# Substitutions in a minibinder against a ClbS/DfsB family protein

The target is a ClbS/DfsB family four-helix bundle protein from an Anaerolineales bacterium.

Target sequence: MSEAIDFSKEKLLQEMQYGWERLQAFVSGYSDEQLTGPTDAAGWTAKDHLMHLSVWAGSMVAVLDGKARRDYMEIAREDWVTLAETYDVVNGILQQRYKDLPLADVRKAVEEKHNELAARVEAMTEEELQLPYNHYQPGSKSTTPIFDYITGNSSHHYDEHIPWMRAILD

Starting binder sequence: MSAIDLLEEVLRYIKDPEKRERLRSRLNEFKRKREEYENGGMDKSSIRKFLKELLSAFRSYAKKNGMRYYAFKIDEFLEKIE

Modelled complex:
């Protein structure tokens, strides 16, 4: 178990870039009508999934600046602190809030938030990227290194949603 | 994805059968408590405490065994528990 020894800022940025490229390659295979028309069982279009990815990537920029995710997302405490068994309540609120954004605005938003997060990571030192989540969010008990939150809310999050969007589109 | 769905996925990747069975037993115990809660047999703070204990056990295993993505996902659920 040598996670910290194998970490590098260069590897993190590469992972973020490759995840972004996988997402863009995926999206480029579909028309605007495909991205905005069909829905999954929860009523989400592929566009809704893309905007969802944008919000969560942007929330990491806020976390790195010491701001709470809930405040960034403008989610009331009672909607955030539920049984905590699922994020469906939070994600449903976000989907309803942004469902009417044009696809062009959504494409711009997800790209801007990805680039903002990558730029923020570029500005951080190797040591800062290995600090635990609760360094950036003192009310949390999580000691997971912040670089895992960064990839978990960017490249890995994109990878998680790609098969879900494919199920809508194919 | 629910926390329960996440923990089922973690179980699929545990190679040590004794540790896998121990953690599966804890998950199954939680599922029974969850059912009791849904039937009105326990309050919300009690089921929340049991969920926190369950998540903490899986997180400890994931951390020790280099399952970084899963440790992160578990931490995200723990963040919402107060």
């Amino acid at each position: 178990m040598s996670e910290a020894i194998d970490f590098s800022k260069e590897k993190l940025l590469q992972e973020m870039q490759y995840g972004w490229e996988r997402l863009q390659a995926f999206v480029s295979g579909y028309s605007d009508e495909q991205l905005t028309g069909p829905t999954d069982a929860a009523g989400w279009t592929a566009k809704d999934h893309l905007m969802h990815l944008s919000v969560w990537a942007g929330s990491m920029v806020a976390v790195l600046d010491g701001k709470a995710r809930r405040d960034y997302m403008e989610i009331a405490r009672e909607d955030w602190v539920t049984l905590a068994e699922t994020y469906d309540v939070v994600n449903g609120i976000l989907q309803q809030r942004y469902k009417d954004l044009p696809l062009a605005d959504v494409r711009k938003a997800v790209e801007e938030k990805h680039n903002e997060l990558a730029a923020r990571v570029e500005a951080m030192t190797e040591e800062e990227l290995q600090l635990p989540y609760n360094h950036y969010q003192p009310g949390s008990k999580s000691t997971t290194p912040i670089f895992d939150y960064i990839t978990g809310n960017s490249s890995h999050h994109y990878d998680e949603h790609i098969p879900w969007m494919r199920a809508i589109l194919d | 994805m629910s926390a329960i769905d996440l923990l089922e996925e973690v179980l699929r990747y545990i190679k040590d059968p004794e540790k896998r069975e121990r953690l599966r037993s804890r998950l199954n115990e939680f599922k029974r408590k969850r059912e009791e809660y849904e039937n009105g047999g326990m309050d919300k703070s009690s089921i929340r405490k049991f969920l926190k204990e369950l998540l903490s056990a899986f997180r400890s295993y994931a951390k020790k065994n280099g399952m970084r993505y899963y440790a992160f996902k578990i931490d995200e659920f723990l963040e919402k528990i107060e």

Every structure and binding outcome here is computed, and none comes from an experiment.

## 1. R68→Y

R68→Y, in the binder's fourth helix, is predicted to bind less well than the starting design, our first reference. The arginine lies against target F147 and D148 and forms a salt bridge with the latter. Tyrosine cannot supply that positive charge, which may be why this candidate has no reliable placement on the target.

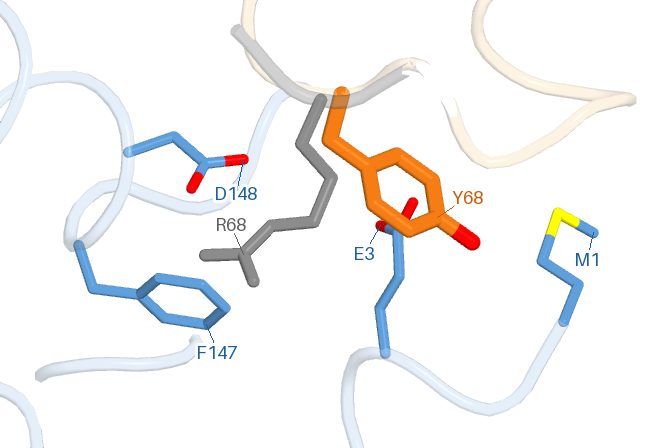
R68→Y overlaid on the reference pose near target F147 and D148, with the old side chain gray, the new one orange and target residues blue. Here and below, any dashes link polar atoms that lie close in one sampled model; the text counts only contacts that most of the models share.

## 2. S2→P

Computationally, the binder carrying S2→P compares unfavorably with the reference. This serine, in the N-terminal loop, only grazes target E85 and T86, yet with proline the binding mode becomes uncertain. Proline's rigid ring may disturb the neighboring backbone hydrogen bond from binder A3 to target E85.

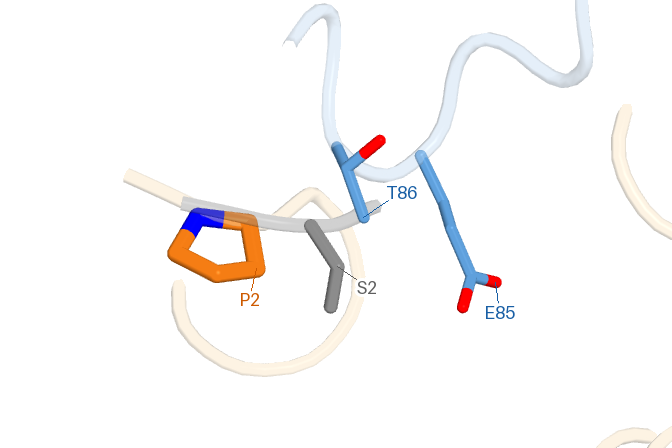
S2→P beside target E85 and T86.

## 3. F77→Y

F77→Y leaves modelled target engagement comparable, so the reference stays. Both rings rest against target E85, T86 and Y87 from helix 4, and the added hydroxyl finds no new partner.

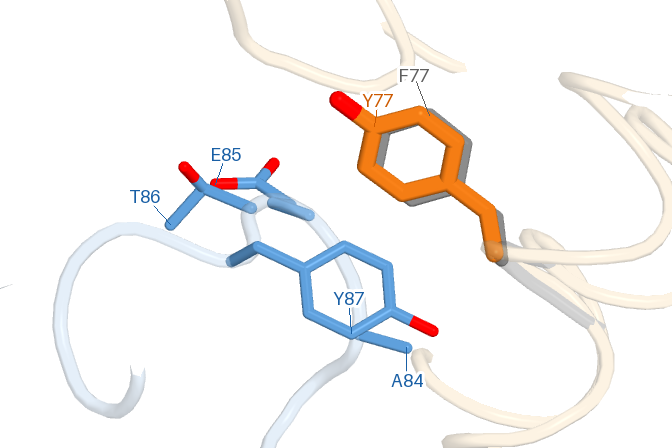
F77→Y with target A84, E85, T86 and Y87.

## 4. D75→L

Checked in silico, D75→L looks like a downgrade. From helix 4, the aspartate hydrogen-bonds to S142 and T144 in a target loop. Leucine is similar in size but cannot pair with those hydroxyls, a likely reason the complex is no longer modelled with confidence.

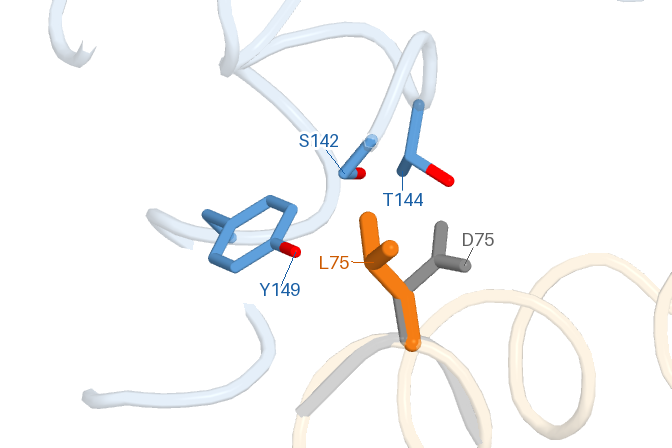
D75→L overlaid on the reference pose near target S142, T144 and Y149.

## 5. A3→L and F72→R

With A3→L and F72→R, predicted binding deteriorates, and no dependable pose emerges. Binder A3, in helix 1, holds target E85 backbone to backbone, while F72, in helix 4, covers target D148, Y149 and G152. Burying a charge at position 72 could be costly, but the two effects cannot be separated here.

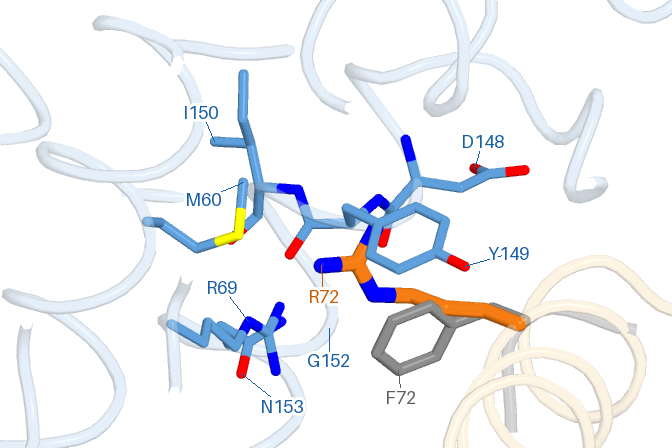
F72→R overlaid on the reference pose near target R69, D148, Y149 and G152.

## 6. R59→K and I81→P

The R59→K and I81→P candidate is expected to be a weaker binder than the reference, and its placement is uncertain. Binder R59, in helix 3, skims target S142 to T144, and I81, in the C-terminal loop, leans on target A84. Lysine's shorter reach or proline's backbone constraint could be responsible.

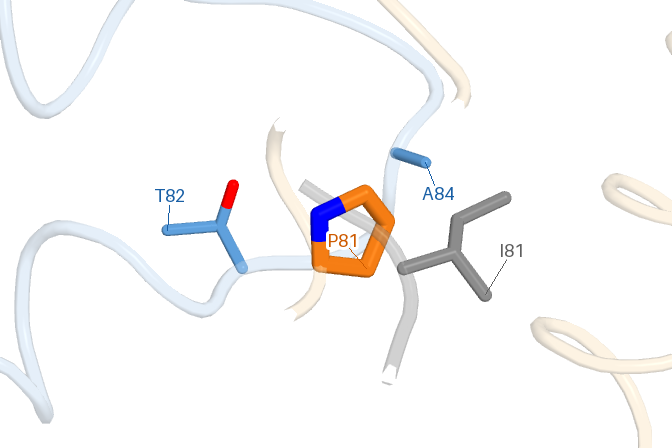
I81→P beside target T82 and A84.

## 7. K63→I and Y69→I

K63→I with Y69→I is predicted to be favorable, and this candidate becomes the reference. Position 63, in helix 3, gives up a faint contact with target T143 and T144. In helix 4, I69 meets target H156 just as the tyrosine does, while binder R68 slips off target F147. These contacts do not explain the gain, and neither substitution can be credited alone.

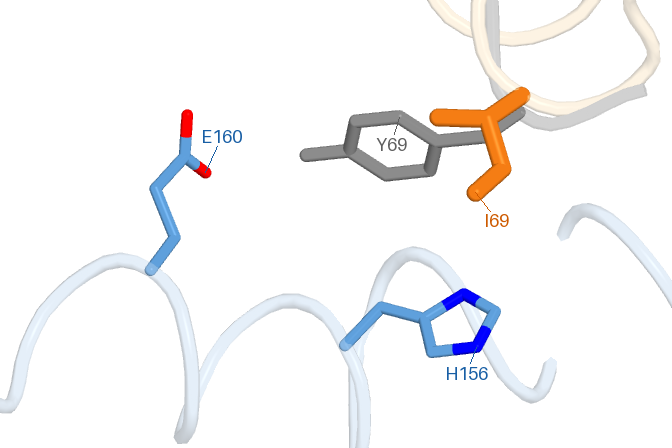
Y69→I with target H156 and E160.

## 8. M1→A and L51→A

Computationally, the binder carrying M1→A and L51→A falls far below the reference, with no trustworthy pose. The terminal methionine only brushes target T86, whereas L51, in helix 3, presses against target E85. Trimming the leucine may leave a gap there, though both side chains shrink at once.

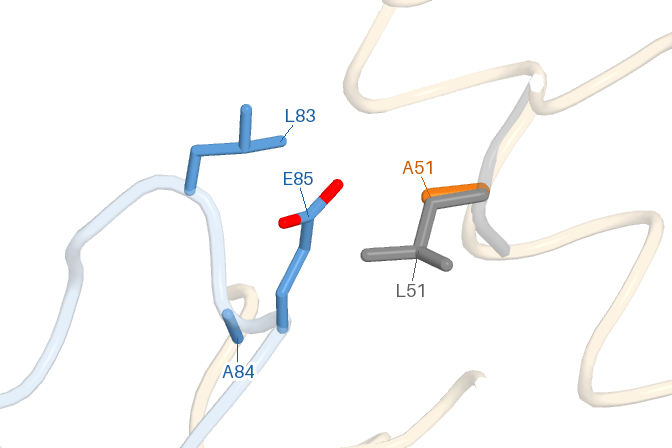
L51→A overlaid on the reference pose near target L83, A84 and E85.

## 9. A3→L and E79→D

A3→L with E79→D reduces modelled target engagement. Binder L3 keeps alanine's backbone hydrogen bond and contact with target E85. In helix 4, the shorter acid at position 79 trades contact with target Y133 for a hydrogen bond to target S140. Neither change clearly accounts for the decline.

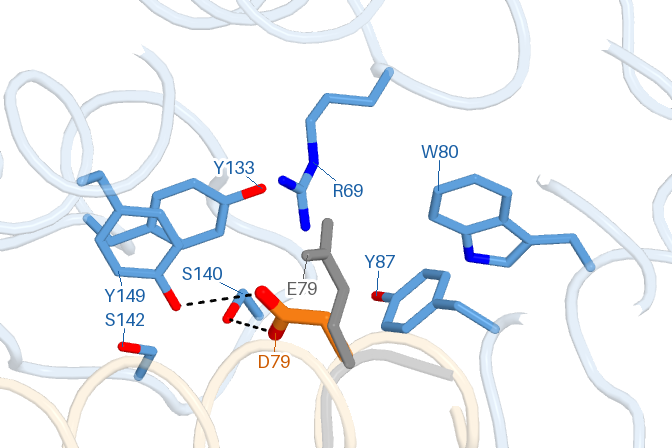
E79→D with target Y133, S140 and S142 among its neighbors.

## 10. L51→F and D75→L

In silico, L51→F with D75→L looks like a large downgrade, and the binder cannot be placed reliably. Leucine again removes the side chain that hydrogen-bonds to target S142 and T144. The drop is larger than for D75→L alone, hinting that a rigid ring fits poorly against target E85, although the reference has changed since then.

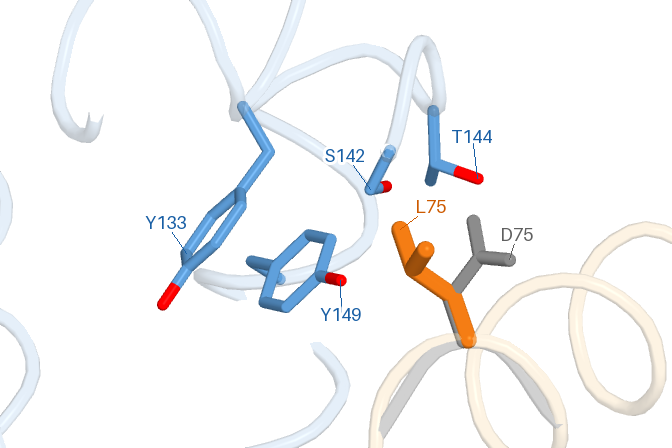
D75→L overlaid on the reference pose near target Y133, S142, T144 and Y149.

## 11. F72→M

With F72→M, predicted binding improves, and the substitution is carried forward. Methionine keeps the ring's contacts with target D148, Y149 and G152 and also reaches target T144. An unfavorable approach between binder K52 and target K141 disappears too. A flexible, uncharged chain probably follows this surface better than a flat ring, without the charge that arginine brings.

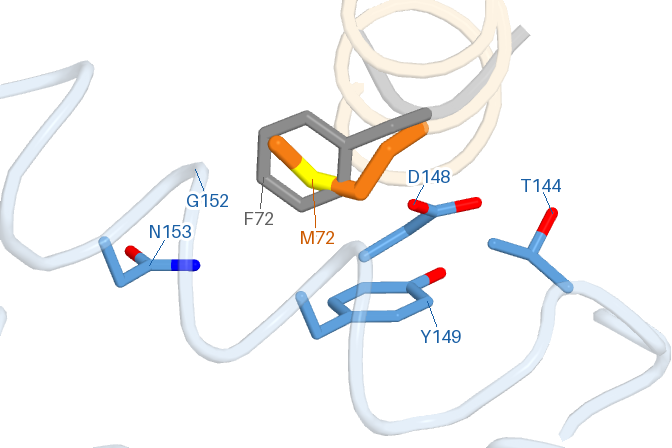
F72→M with target T144, D148, Y149, G152 and N153.

## 12. E76→M and E79→D

The E76→M and E79→D candidate is expected to bind more strongly, and it becomes the reference. In helix 4, binder E76 forms a salt bridge with target R69, hydrogen-bonds to N153 and touches Y149. Methionine gives these up and nestles against target W56, keeping the contact and backbone hydrogen bond with Y87. Position 79 bonds to target S140 with either acid.

Elsewhere, binder M1 gains a backbone hydrogen bond to target T86, while binder L51 and M72 lose touch with target E85 and T144, respectively. Nonpolar contact with the aromatic rings plausibly drives the gain, especially as E79→D also appears in a weaker candidate, but E76→M is not tested alone.

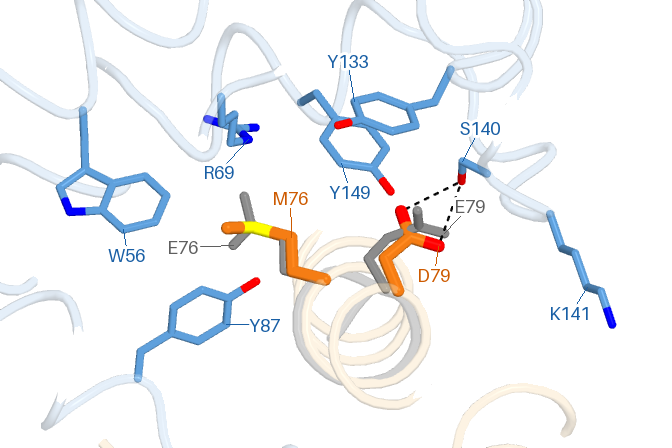
E76→M and E79→D with target W56, R69, Y87 and S140 among their neighbors.

## 13. I47→K and K80→H

I47→K with K80→H is favorable in the prediction, and both enter the reference. In helix 3, position 47 exchanges contact with target L83 for a salt bridge to target E85, which binder R48 now joins. In helix 4, histidine loses lysine's hydrogen bond to the backbone of target W80 and its contact with Y87, but fits against target W80, L83 and A84.

There are costs: binder Y37 and K44 leave target L83, and the M1 bond to target T86 goes. Binder E9 and K52 also approach like charges on target E160 and K141. The new salt bridges and the ring's fit may together outweigh these.

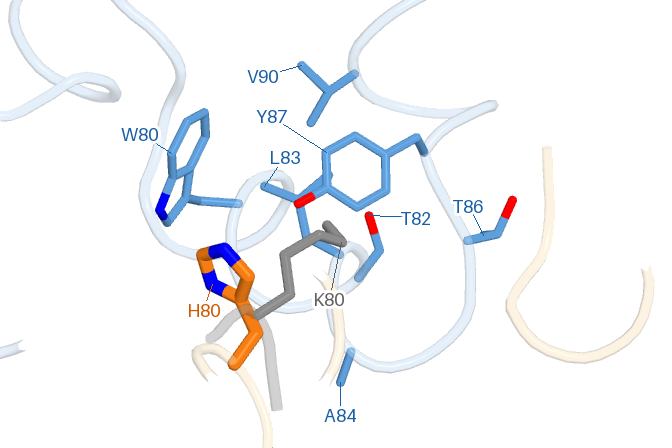
K80→H with target W80, L83, A84 and Y87 among its neighbors.

## 14. E18→K and S45→K

Computationally, the binder carrying E18→K and S45→K matches the reference, which stays. These positions, in helices 2 and 3, make no lasting target contact before or after, so the added charge seems to have no partner. Binder R68 loses contact with target F147 at no evident cost.

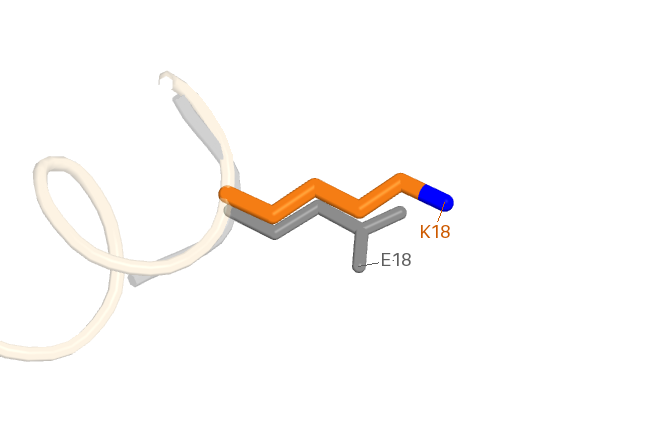
E18→K, with no target residue close enough to be drawn.

## 15. R68→Y and D79→H

R68→Y with D79→H sharply reduces modelled engagement and leaves the pose uncertain. Binder R68 touches target A4 and F147 and pairs with D148, while binder D79 hydrogen-bonds to target S140 and the backbone of K141. Disturbing two polar anchors together may explain why the fall exceeds that for R68→Y in the starting design.

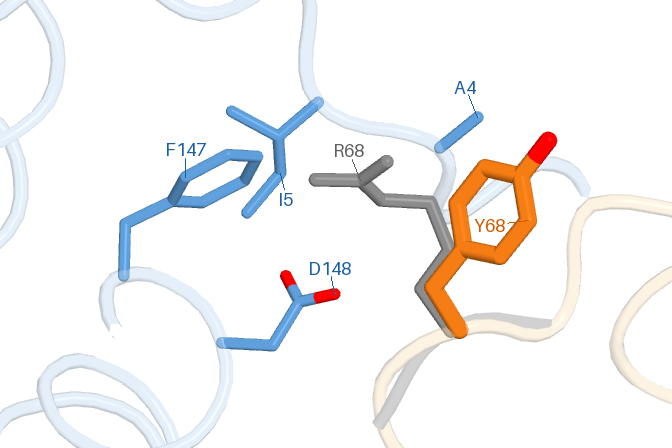
R68→Y overlaid on the reference pose near target A4, I5, F147 and D148.

## 16. K52→A and H80→F

Checked in silico, K52→A with H80→F looks like a step down. Alanine, in helix 3, removes the like-charge pairing with target K141, which ought to help. Phenylalanine keeps target W80 and A84 but swaps L83 for Y87, and binder R68 leaves target F147. Histidine's smaller, polar ring may suit the site better, though neither substitution is isolated.

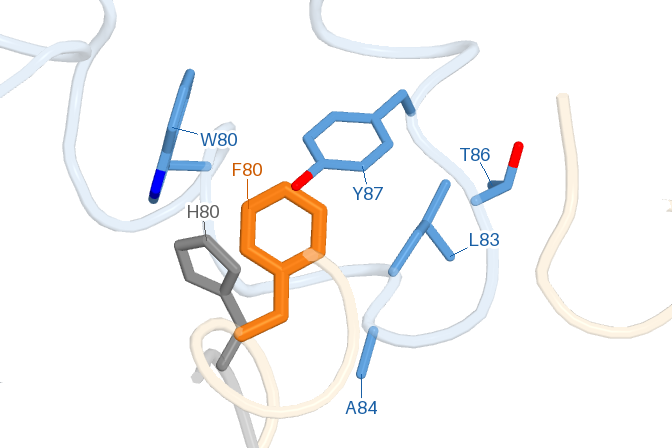
H80→F with target W80, L83, A84, T86 and Y87.

## 17. A3→F and L51→M

With A3→F and L51→M, predicted binding holds steady, and neither is kept. Binder F3 preserves the backbone hydrogen bond to target E85 and adds contact with it, while M51 touches that residue as leucine does. Binder R48 loses its salt bridge to the same glutamate, perhaps offsetting any gain.

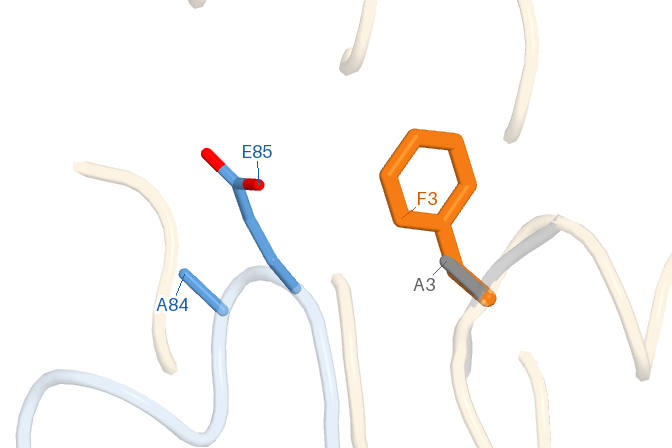
A3→F beside target A84 and E85.

## What the predictions favor for this target

The best design is candidate 13, carrying I47→K, K63→I, Y69→I, F72→M, E76→M, E79→D and K80→H. It is predicted to bind far better than the starting design, with a confidently modelled interface.

Final binder sequence: MSAIDLLEEVLRYIKDPEKRERLRSRLNEFKRKREEYENGGMDKSSKRKFLKELLSAFRSYAIKNGMRIYAMKIDMFLDHIE

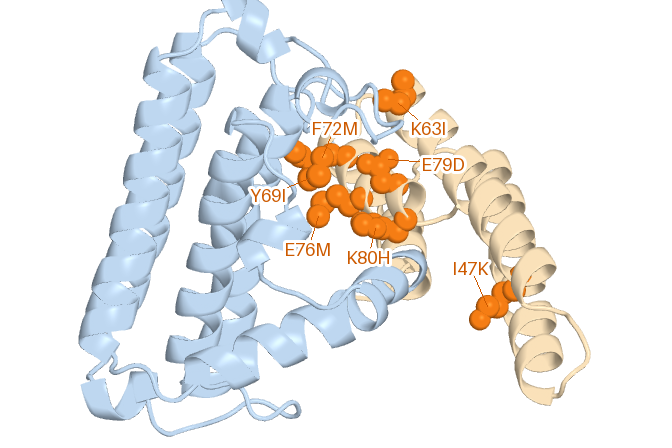
The final complex, with the target pale blue, the binder pale orange and side chains that differ from the start as orange spheres.

Binder helix 4 carries most of the interface. The predictions favor flexible, nonpolar side chains at its center: methionine at 72 against target Y149 and G152 and, less certainly, at 76 against target W56 and Y87. Position 77 accepts phenylalanine or tyrosine. Isoleucine at 69 beside target H156 and histidine at 80 beside target W80 each arrive in a favorable pair.

Around this center, the models favor polar anchors: binder R68 for target D148, binder D75 for target S142 and T144, and an acid at 79 for target S140. Binder K73 also pairs with target E160. Target E85 gathers the basic side chains at 47 and 48, leucine or methionine at 51, and the backbone of position 3.

The predictions argue most directly against tyrosine at 68, leucine at 75 and proline at 2. Leucine at 3, alanine or phenylalanine at 51, lysine at 59, arginine at 72, histidine at 79, phenylalanine at 80 and proline at 81 also merit caution, though each is seen only alongside another substitution.